The binder covered a stretch of strands and loops on the bacterial large ribosomal subunit protein uL24, where exposed hydrophobic side chains lay among charged and polar ones.

Target sequence: MRKIRKGDEVVVIAGKDKGRRGTVLRVVDDERVVVEGINKVKKHQRPNPLKGTTGGIIEKEMPIHVSNVAIFNPHTQKPDRVGFKILEDKRKVRYFKSNGEVIDV

Starting binder, a 79-residue minibinder: GPEEWSERERKYFEFFKETLRELFEELREKYGNRLSEEDYRNYGLDLVEMFREADPEISEEIAEEFLEITFEEALREVQ

Predicted structure:
């Protein structure tokens, strides 16, 4: 059961985007996620009229390691850790460790 | 080839395939009919490079296979 999932709000806690917050757009594998607005990579293609190319610029969010993010707790307005528990209806859910509130509602 | 890819490489392939489709759609919206097939191929190669920079464990050969397998369909969808 993954601690960080698509749709989660996370805070970057390490690297060049440290302190920024964003929504997880995709979980790529067990260790990497794509976060909106985070780790955007830009490439610039120059025009080449001899080859008939126009060029341009592209920019895409690329994956970052989950160790570089922490779940954002909206109740405390701070980065937090994820725990797992089983509710009375027997659903297994994630909860914010700092205040016990359920993440998966 | 795909039959020899690890599970991690297969997940990255699906991510690459979807990202390439999105990229070509964005390029078509931004540039209309002004981009040649060579422009799209150059942007595909840029995406390969971006994937390798993001995850150095993906070999150049495998990342280039991702583009080789997906390029024609992605291009066809925006022509």
């Amino acid at each position: 059961m993954r601690k960080i999932r698509k749709g989660d709000e996370v805070v970057v806690i390490a690297g060049k985007d440290k302190g920024r917050r964003g929504t997880v757009l995709r979980v790529v594998d067990d260790e990497r996620v794509v976060v909106e607005g985070i780790n955007k990579v830009k490439k610039h293609q120059r025009p080449n009229p001899l080859k008939g190319t126009t060029g341009g610029i592209i920019e895409k969010e690329m994956p970052i390691h989950v160790s570089n993010v922490a779940i954002f707790n909206p109740h405390t307005q701070k980065p937090d850790r994820v725990g797992f528990k089983i509710l009375e209806d027997k659903r297994k859910v994630r909860y914010f460790k700092s205040n016990g509130e359920v993440i998966d509602v | 080839g795909p039959e020899e890819w690890s599970e991690r490489e297969r997940k990255y392939f699906e991510f690459f395939k979807e990202t390439l489709r999105e990229l070509f759609e964005e390029l078509r919206e931004k540039y209309g009919n002004r981009l040649s097939e060579e422009d799209y191929r150059n942007y595909g190669l840029d995406l390969v490079e971006m994937f390798r920079e993001a995850d150095p464990e993906i070999s150049e050969e495998i990342a280039e296979e991702f583009l080789e397998i997906t390029f024609e369909e992605a291009l066809r969808e925006v022509q």

Nothing here was made or tested: all structures and binding effects were computed. Each round altered the current lead, the best binder so far, and substitutions were carried forward only where stated.

## Round 1: position 50

Binder methionine 50, in helix 2 against target Val41, Lys43, Lys60 and Met62, was changed to lysine. Compared with the starting design, the variant showed a large predicted loss of affinity. No reliable pose emerged; a positive charge probably suited neither the hydrophobic patch nor its flanking lysines.

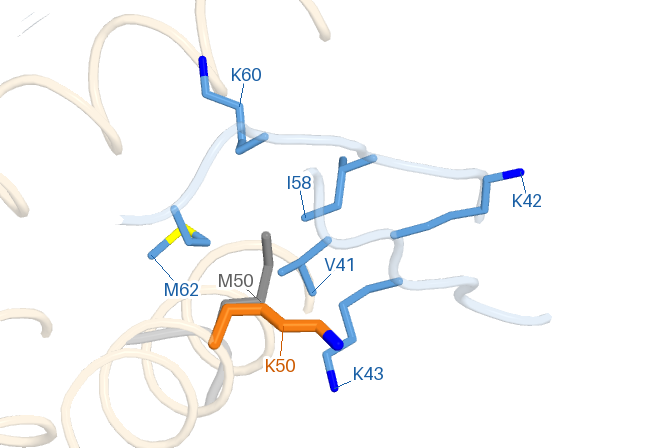
Methionine 50 to lysine, overlaid on the earlier pose near target Val41, Lys43 and Met62 (old side chain gray, new orange, target blue). Throughout, dashed lines are the polar contacts of just the one model drawn; the description keeps to bonds found in a majority of the models.

## Round 2: positions 46 and 55

Aspartate 46 to leucine replaced a helix 2 residue touching target Lys43 and hydrogen-bonding to Gln45; aspartate 55 to methionine replaced a loop residue grazing target Arg32. The prediction was that binding went up, and this became the lead. Leu46 lay against target Lys43, and Met55 against Arg32 and Pro63. Added hydrophobic contact may have helped, though neither substitution was isolated.

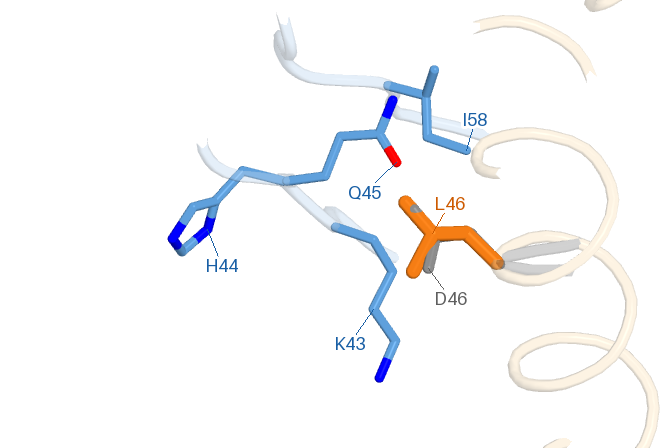
Aspartate 46 to leucine, beside target Lys43 and Gln45.

## Round 3: position 42

Asparagine 42, in helix 2 and only brushing target Gln45 and Thr53, became glycine. Carrying it, the design was predicted to bind more strongly, and it took the lead. Gly42 hardly met the target, while binder Leu46 gained contact with target His44. The contacts offered no clear explanation.

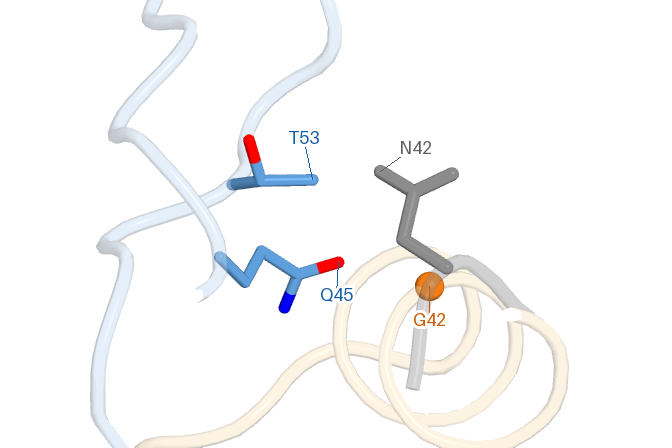
Asparagine 42 to glycine, near target Gln45 and Thr53.

## Round 4: positions 14, 22, 26 and 30

Helix 1 received glutamate 14 to methionine, glutamate 22 to arginine, glutamate 26 to glutamine and lysine 30 to threonine. Glu22 and Glu26 had formed salt bridges with target Lys60; the others had skimmed target Arg26 and Ile57. Together, the substitutions appeared in the model to disfavor binding strongly. The pose became uncertain, plausibly because target Lys60 lost its acidic partners and faced an arginine.

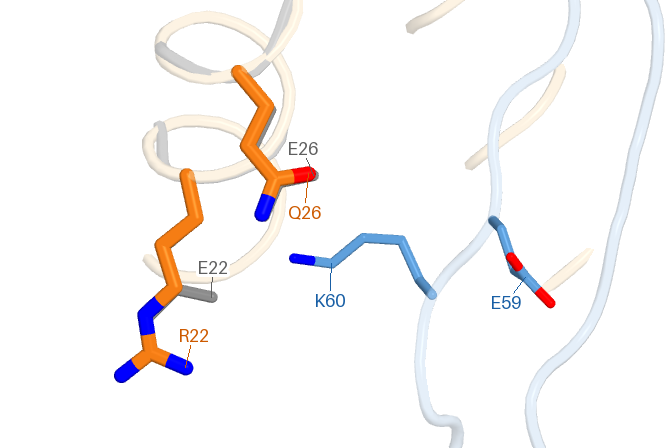
Glutamate 22 to arginine and glutamate 26 to glutamine, overlaid on the earlier pose near target Lys60.

## Round 5: positions 25 and 50

Glutamate 25, without a lasting target contact, became arginine, and methionine 50, on target Val41, Lys43, Ile58 and Met62, became isoleucine. Relative to the current lead, predicted affinity was essentially unchanged. Arg25 stayed free and Ile50 kept those partners, suggesting that another aliphatic side chain could serve.

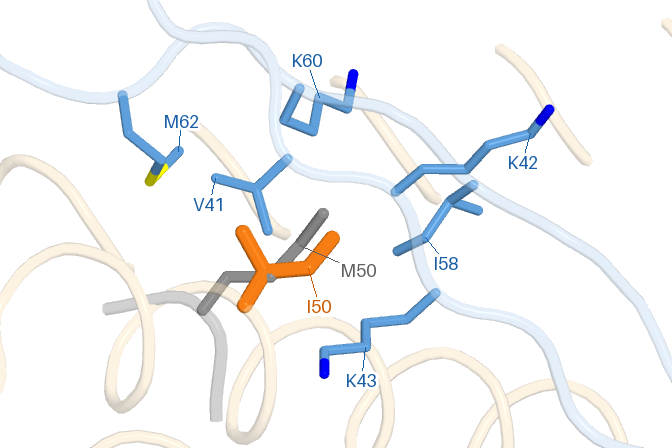
Methionine 50 to isoleucine, among target Val41, Lys43, Ile58 and Met62.

## Round 6: position 50

Methionine 50, on that same patch, was changed to glutamate. Computed binding went sharply down. Glu50 formed a salt bridge with target Lys43 but lost Ile58. The ion pair probably could not repay the cost of placing a charge against hydrophobic residues.

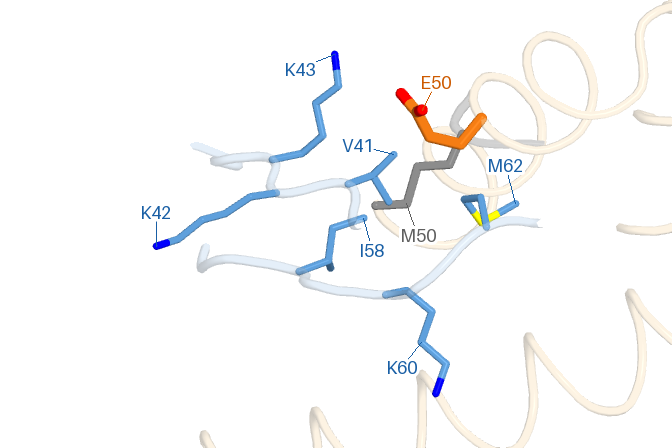
Methionine 50 to glutamate, near target Val41, Lys43 and Met62.

## Round 7: positions 8 and 46

Arginine 8 to tryptophan replaced a helix 1 partner of target Asp29 and Glu31; leucine 46 to alanine shortened a residue touching target Lys43, His44, Gln45 and Ile58. The binder was expected to be much weaker. Trp8 found no stable partner, and Ala46 retained only Lys43 and Gln45. Lost salt bridges, lost packing or both could have been responsible.

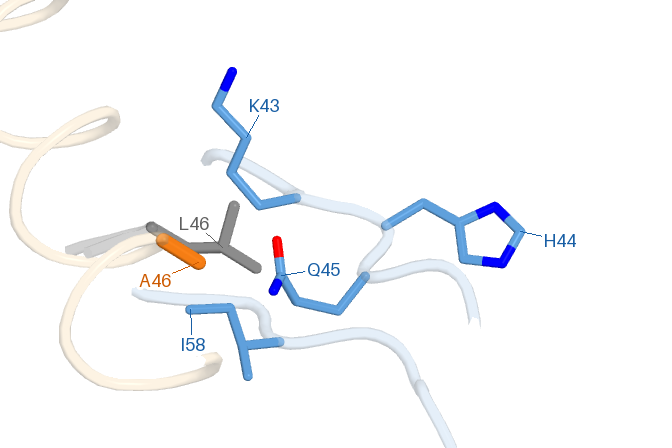
Leucine 46 to alanine, beside target Lys43, His44, Gln45 and Ile58.

## Round 8: position 38

Glutamate 38, in helix 2 and just reaching target Lys51 and Thr53, became aspartate. On its own, this appeared neutral for predicted binding. Asp38 was equally peripheral, so chain length probably mattered little.

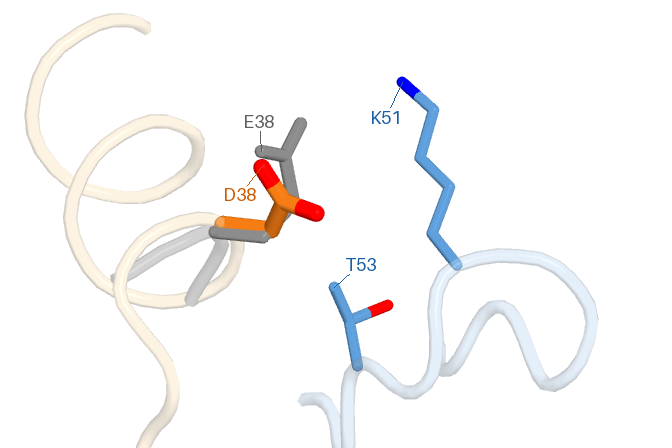
Glutamate 38 to aspartate, near target Lys51 and Thr53.

## Round 9: positions 15, 18, 27 and 38

Phenylalanine 15 to glutamate, glutamate 18 to aspartate and leucine 27 to glutamine, all in helix 1, accompanied glutamate 38 to aspartate. Phe15 had covered target Arg26, Val28, Val34 and Pro63, and Glu18 had paired with Arg26. Leu27 had grazed target Ile58, and Glu38 the Lys51 loop. Against the current lead, the variant showed a predicted gain in affinity, and all four were kept.

Glu15 took over the salt bridge to target Arg26 as Asp18 let go, while Asp38 remained marginal. Gln27 touched target Ile58 and hydrogen-bonded to the Ile57 backbone. These polar contacts may have helped, but no single substitution could be credited.

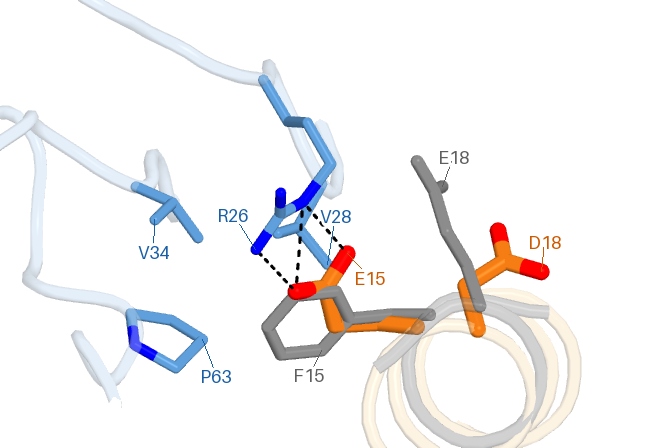
Phenylalanine 15 to glutamate and glutamate 18 to aspartate, near target Arg26 and Val28.

## Round 10: positions 11 and 27

Lysine 11, in helix 1 against target Asp29 and near Arg2, became aspartate; glutamine 27, bonded to the target Ile57 backbone, became tryptophan. Modelled binding went down. Asp11 set like charges together at target Asp29. Trp27 kept the backbone bond, but binder Lys30 and Tyr31 lost theirs to Ile57, so repulsion or crowding may have contributed.

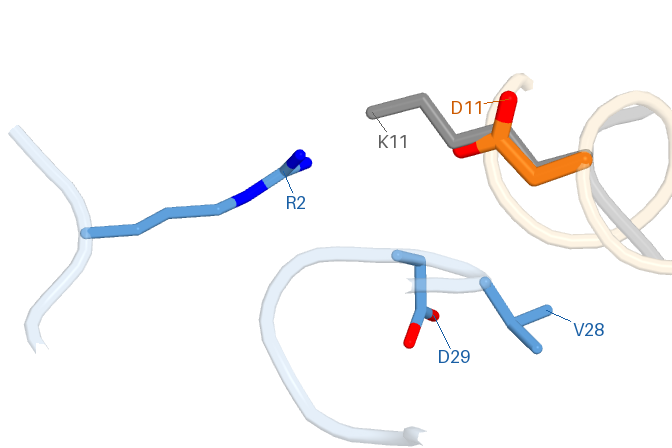
Lysine 11 to aspartate, near target Arg2 and Asp29.

## Round 11: positions 12, 35, 39 and 49

The substitutions were tyrosine 12 to methionine, leucine 35 to lysine, aspartate 39 to asparagine and glutamate 49 to alanine. Tyr12 had touched target Val28 and Arg32, and Leu35 target Thr54. Asp39 had hydrogen-bonded to target Gln45 and the Thr54 and Gly55 backbone, and Glu49 had paired with target Lys43. This binder was predicted to be far weaker. Without a dependable pose, the cause could not be localized.

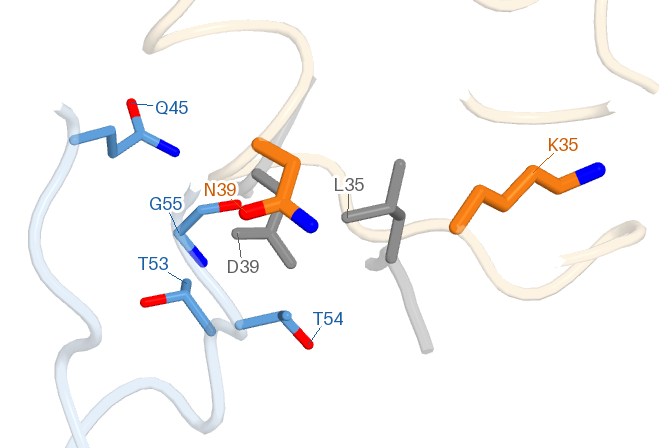
Aspartate 39 to asparagine and leucine 35 to lysine, overlaid on the earlier pose near target Thr54 and Gly55.

## Round 12: position 43

Tyrosine 43, in helix 2, became threonine. It had lain against target Gln45, Gly55 and Ile58 and hydrogen-bonded to the Gly55 backbone. Taken alone, the substitution appeared to disfavor binding in the model. Thr43 bonded to target Gln45 and touched Ile58 but lost Gly55, suggesting that the ring's reach mattered.

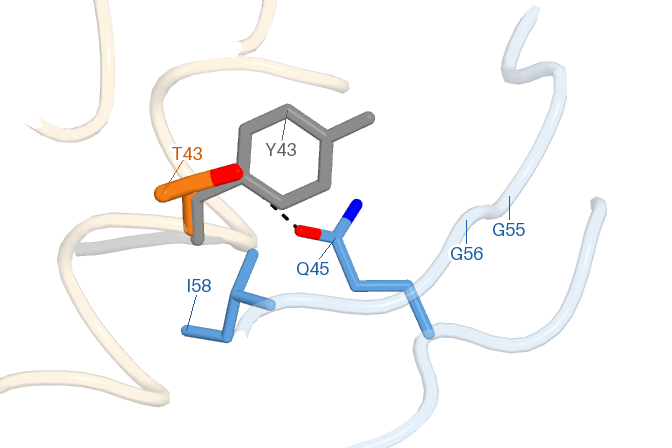
Tyrosine 43 to threonine, beside target Gln45, Gly55 and Ile58.

## Round 13: positions 15 and 34

Glutamate 15, paired with target Arg26, became methionine; loop arginine 34, touching and backbone-bonded to target Thr54, became lysine. Predicted affinity was about level with the current lead's. Lys34 kept the backbone bond. Met15 reached target Val34 and Pro63 while binder Asp18 paired with Arg26, which perhaps offset the lost salt bridge.

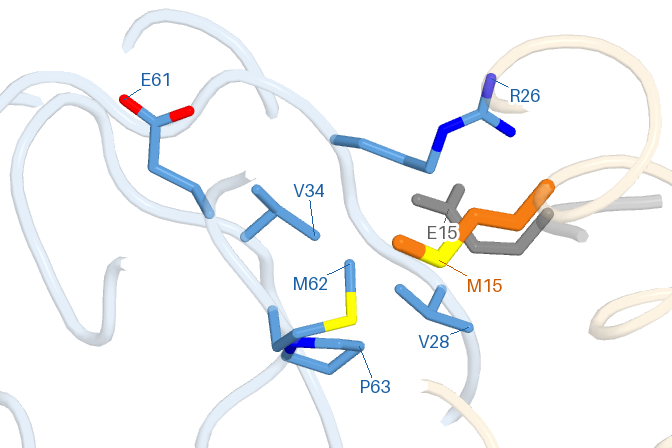
Glutamate 15 to methionine, near target Arg26, Val28, Val34 and Pro63.

## Round 14: position 53

Glutamate 53, a helix 2 salt-bridge partner of target Lys43, became lysine. Computed binding stayed flat. Lys53 made no persistent contact; the bridge was probably dispensable, perhaps because binder Glu49 also paired with that target lysine.

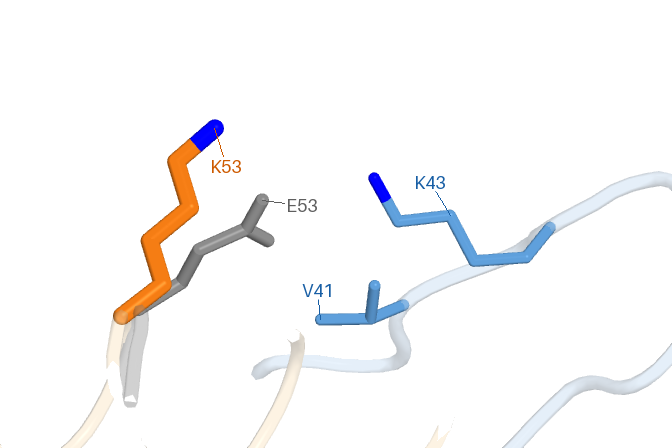
Glutamate 53 to lysine, near target Lys43.

## Round 15: positions 49 and 50

Glutamate 49 to tryptophan replaced that other partner of target Lys43, while methionine 50 to phenylalanine altered the residue on the hydrophobic patch. The binder was expected to be much weaker. Trp49 had no stable contact, and Phe50 lost target Ile58 and Lys60. A poorly fitting ring, the missing salt bridge or both may have been responsible.

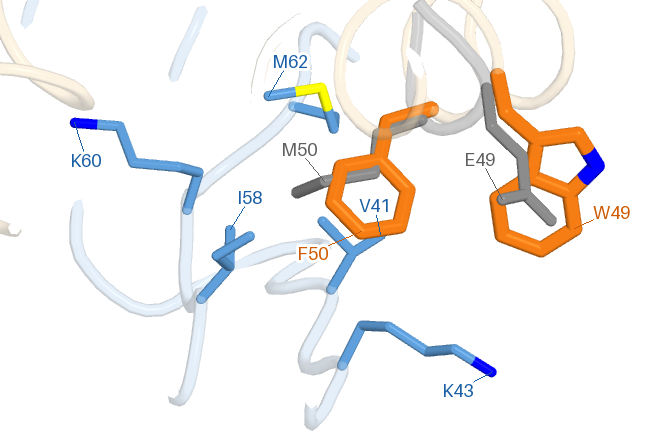
Methionine 50 to phenylalanine and glutamate 49 to tryptophan, near target Val41, Lys43 and Met62.

## Round 16: positions 12, 38, 43 and 57

Tyrosine 12 to tryptophan, aspartate 38 to tryptophan, tyrosine 43 to threonine and glutamate 57 to glutamine came together. The old residues had, respectively, touched target Val28 and Arg32, skimmed Lys51, bonded to Gly55 and paired with Arg32. As a set, they appeared to disfavor predicted binding heavily. Trp12 bonded to target Asp29 and Trp38 met Lys51, but Thr43 retained only Ile58 and Gln57 scarcely reached Arg32. These losses probably added to the threonine's cost.

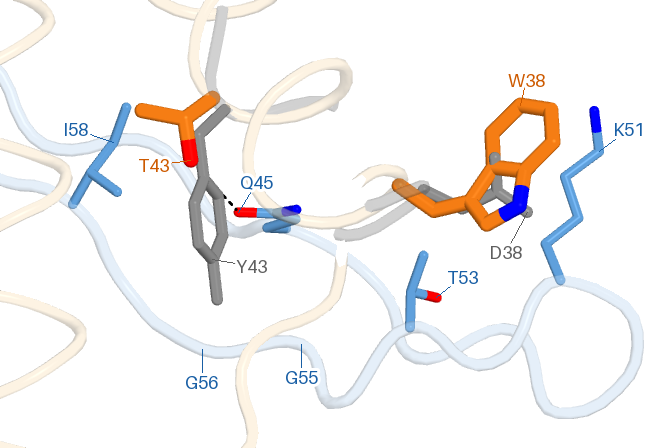
Tyrosine 43 to threonine and aspartate 38 to tryptophan, near target Gln45, Lys51 and Ile58.

## Round 17: positions 12, 15, 23 and 39

Tyrosine 12 became phenylalanine, glutamate 15 alanine, leucine 23 valine and aspartate 39 glutamine. They had engaged, respectively, target Val28 and Arg32; Arg26 and Val28; Ile58 and Lys60; and Gln45 and the Thr54 loop. Compared with the current lead, the variant showed a predicted loss of affinity. Phe12 and Ala15 still touched target Val28, and Val23 kept its partners. Gln39 bonded only to target Thr54, making the thinner hydrogen-bond network a plausible, unisolated cause.

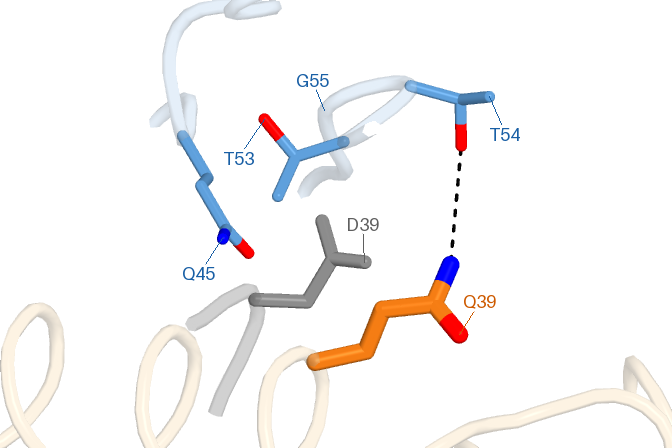
Aspartate 39 to glutamine, near target Gln45, Thr54 and Gly55.

## What the predictions favored

The best design came from round 9 and retained the substitutions of rounds 2 and 3. It had a confidently modelled interface and was predicted to bind far better than the start.

Final sequence: GPEEWSERERKYFEEFKDTLRELFEEQREKYGNRLSEDDYRGYGLLLVEMFREAMPEISEEIAEEFLEITFEEALREVQ

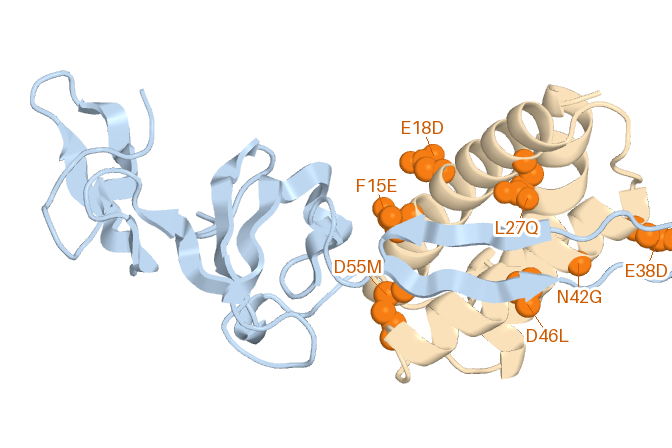
The final complex, target pale blue and binder pale orange, with side chains that differ from the start as orange spheres.

The predictions most clearly favored an aliphatic residue at binder position 50, on target Val41, Ile58 and Met62, and tyrosine at 43, reaching the target Gly55 backbone. Grouped substitutions more tentatively supported hydrophobic binder residues at 46 and 55, aspartate at 39 for the target's Thr54 loop, and glutamine at 27 for its Ile57 backbone. They also supported acids at binder positions 22, 26 and 49, facing target Lys60 and Lys43.

Glycine was preferred to asparagine at binder position 42, while 15, 38 and 53 allowed some variation. The predictions argued against either charge at binder position 50 and threonine at 43, and less firmly against paired aromatics at 49 and 50 or an acid facing target Asp29.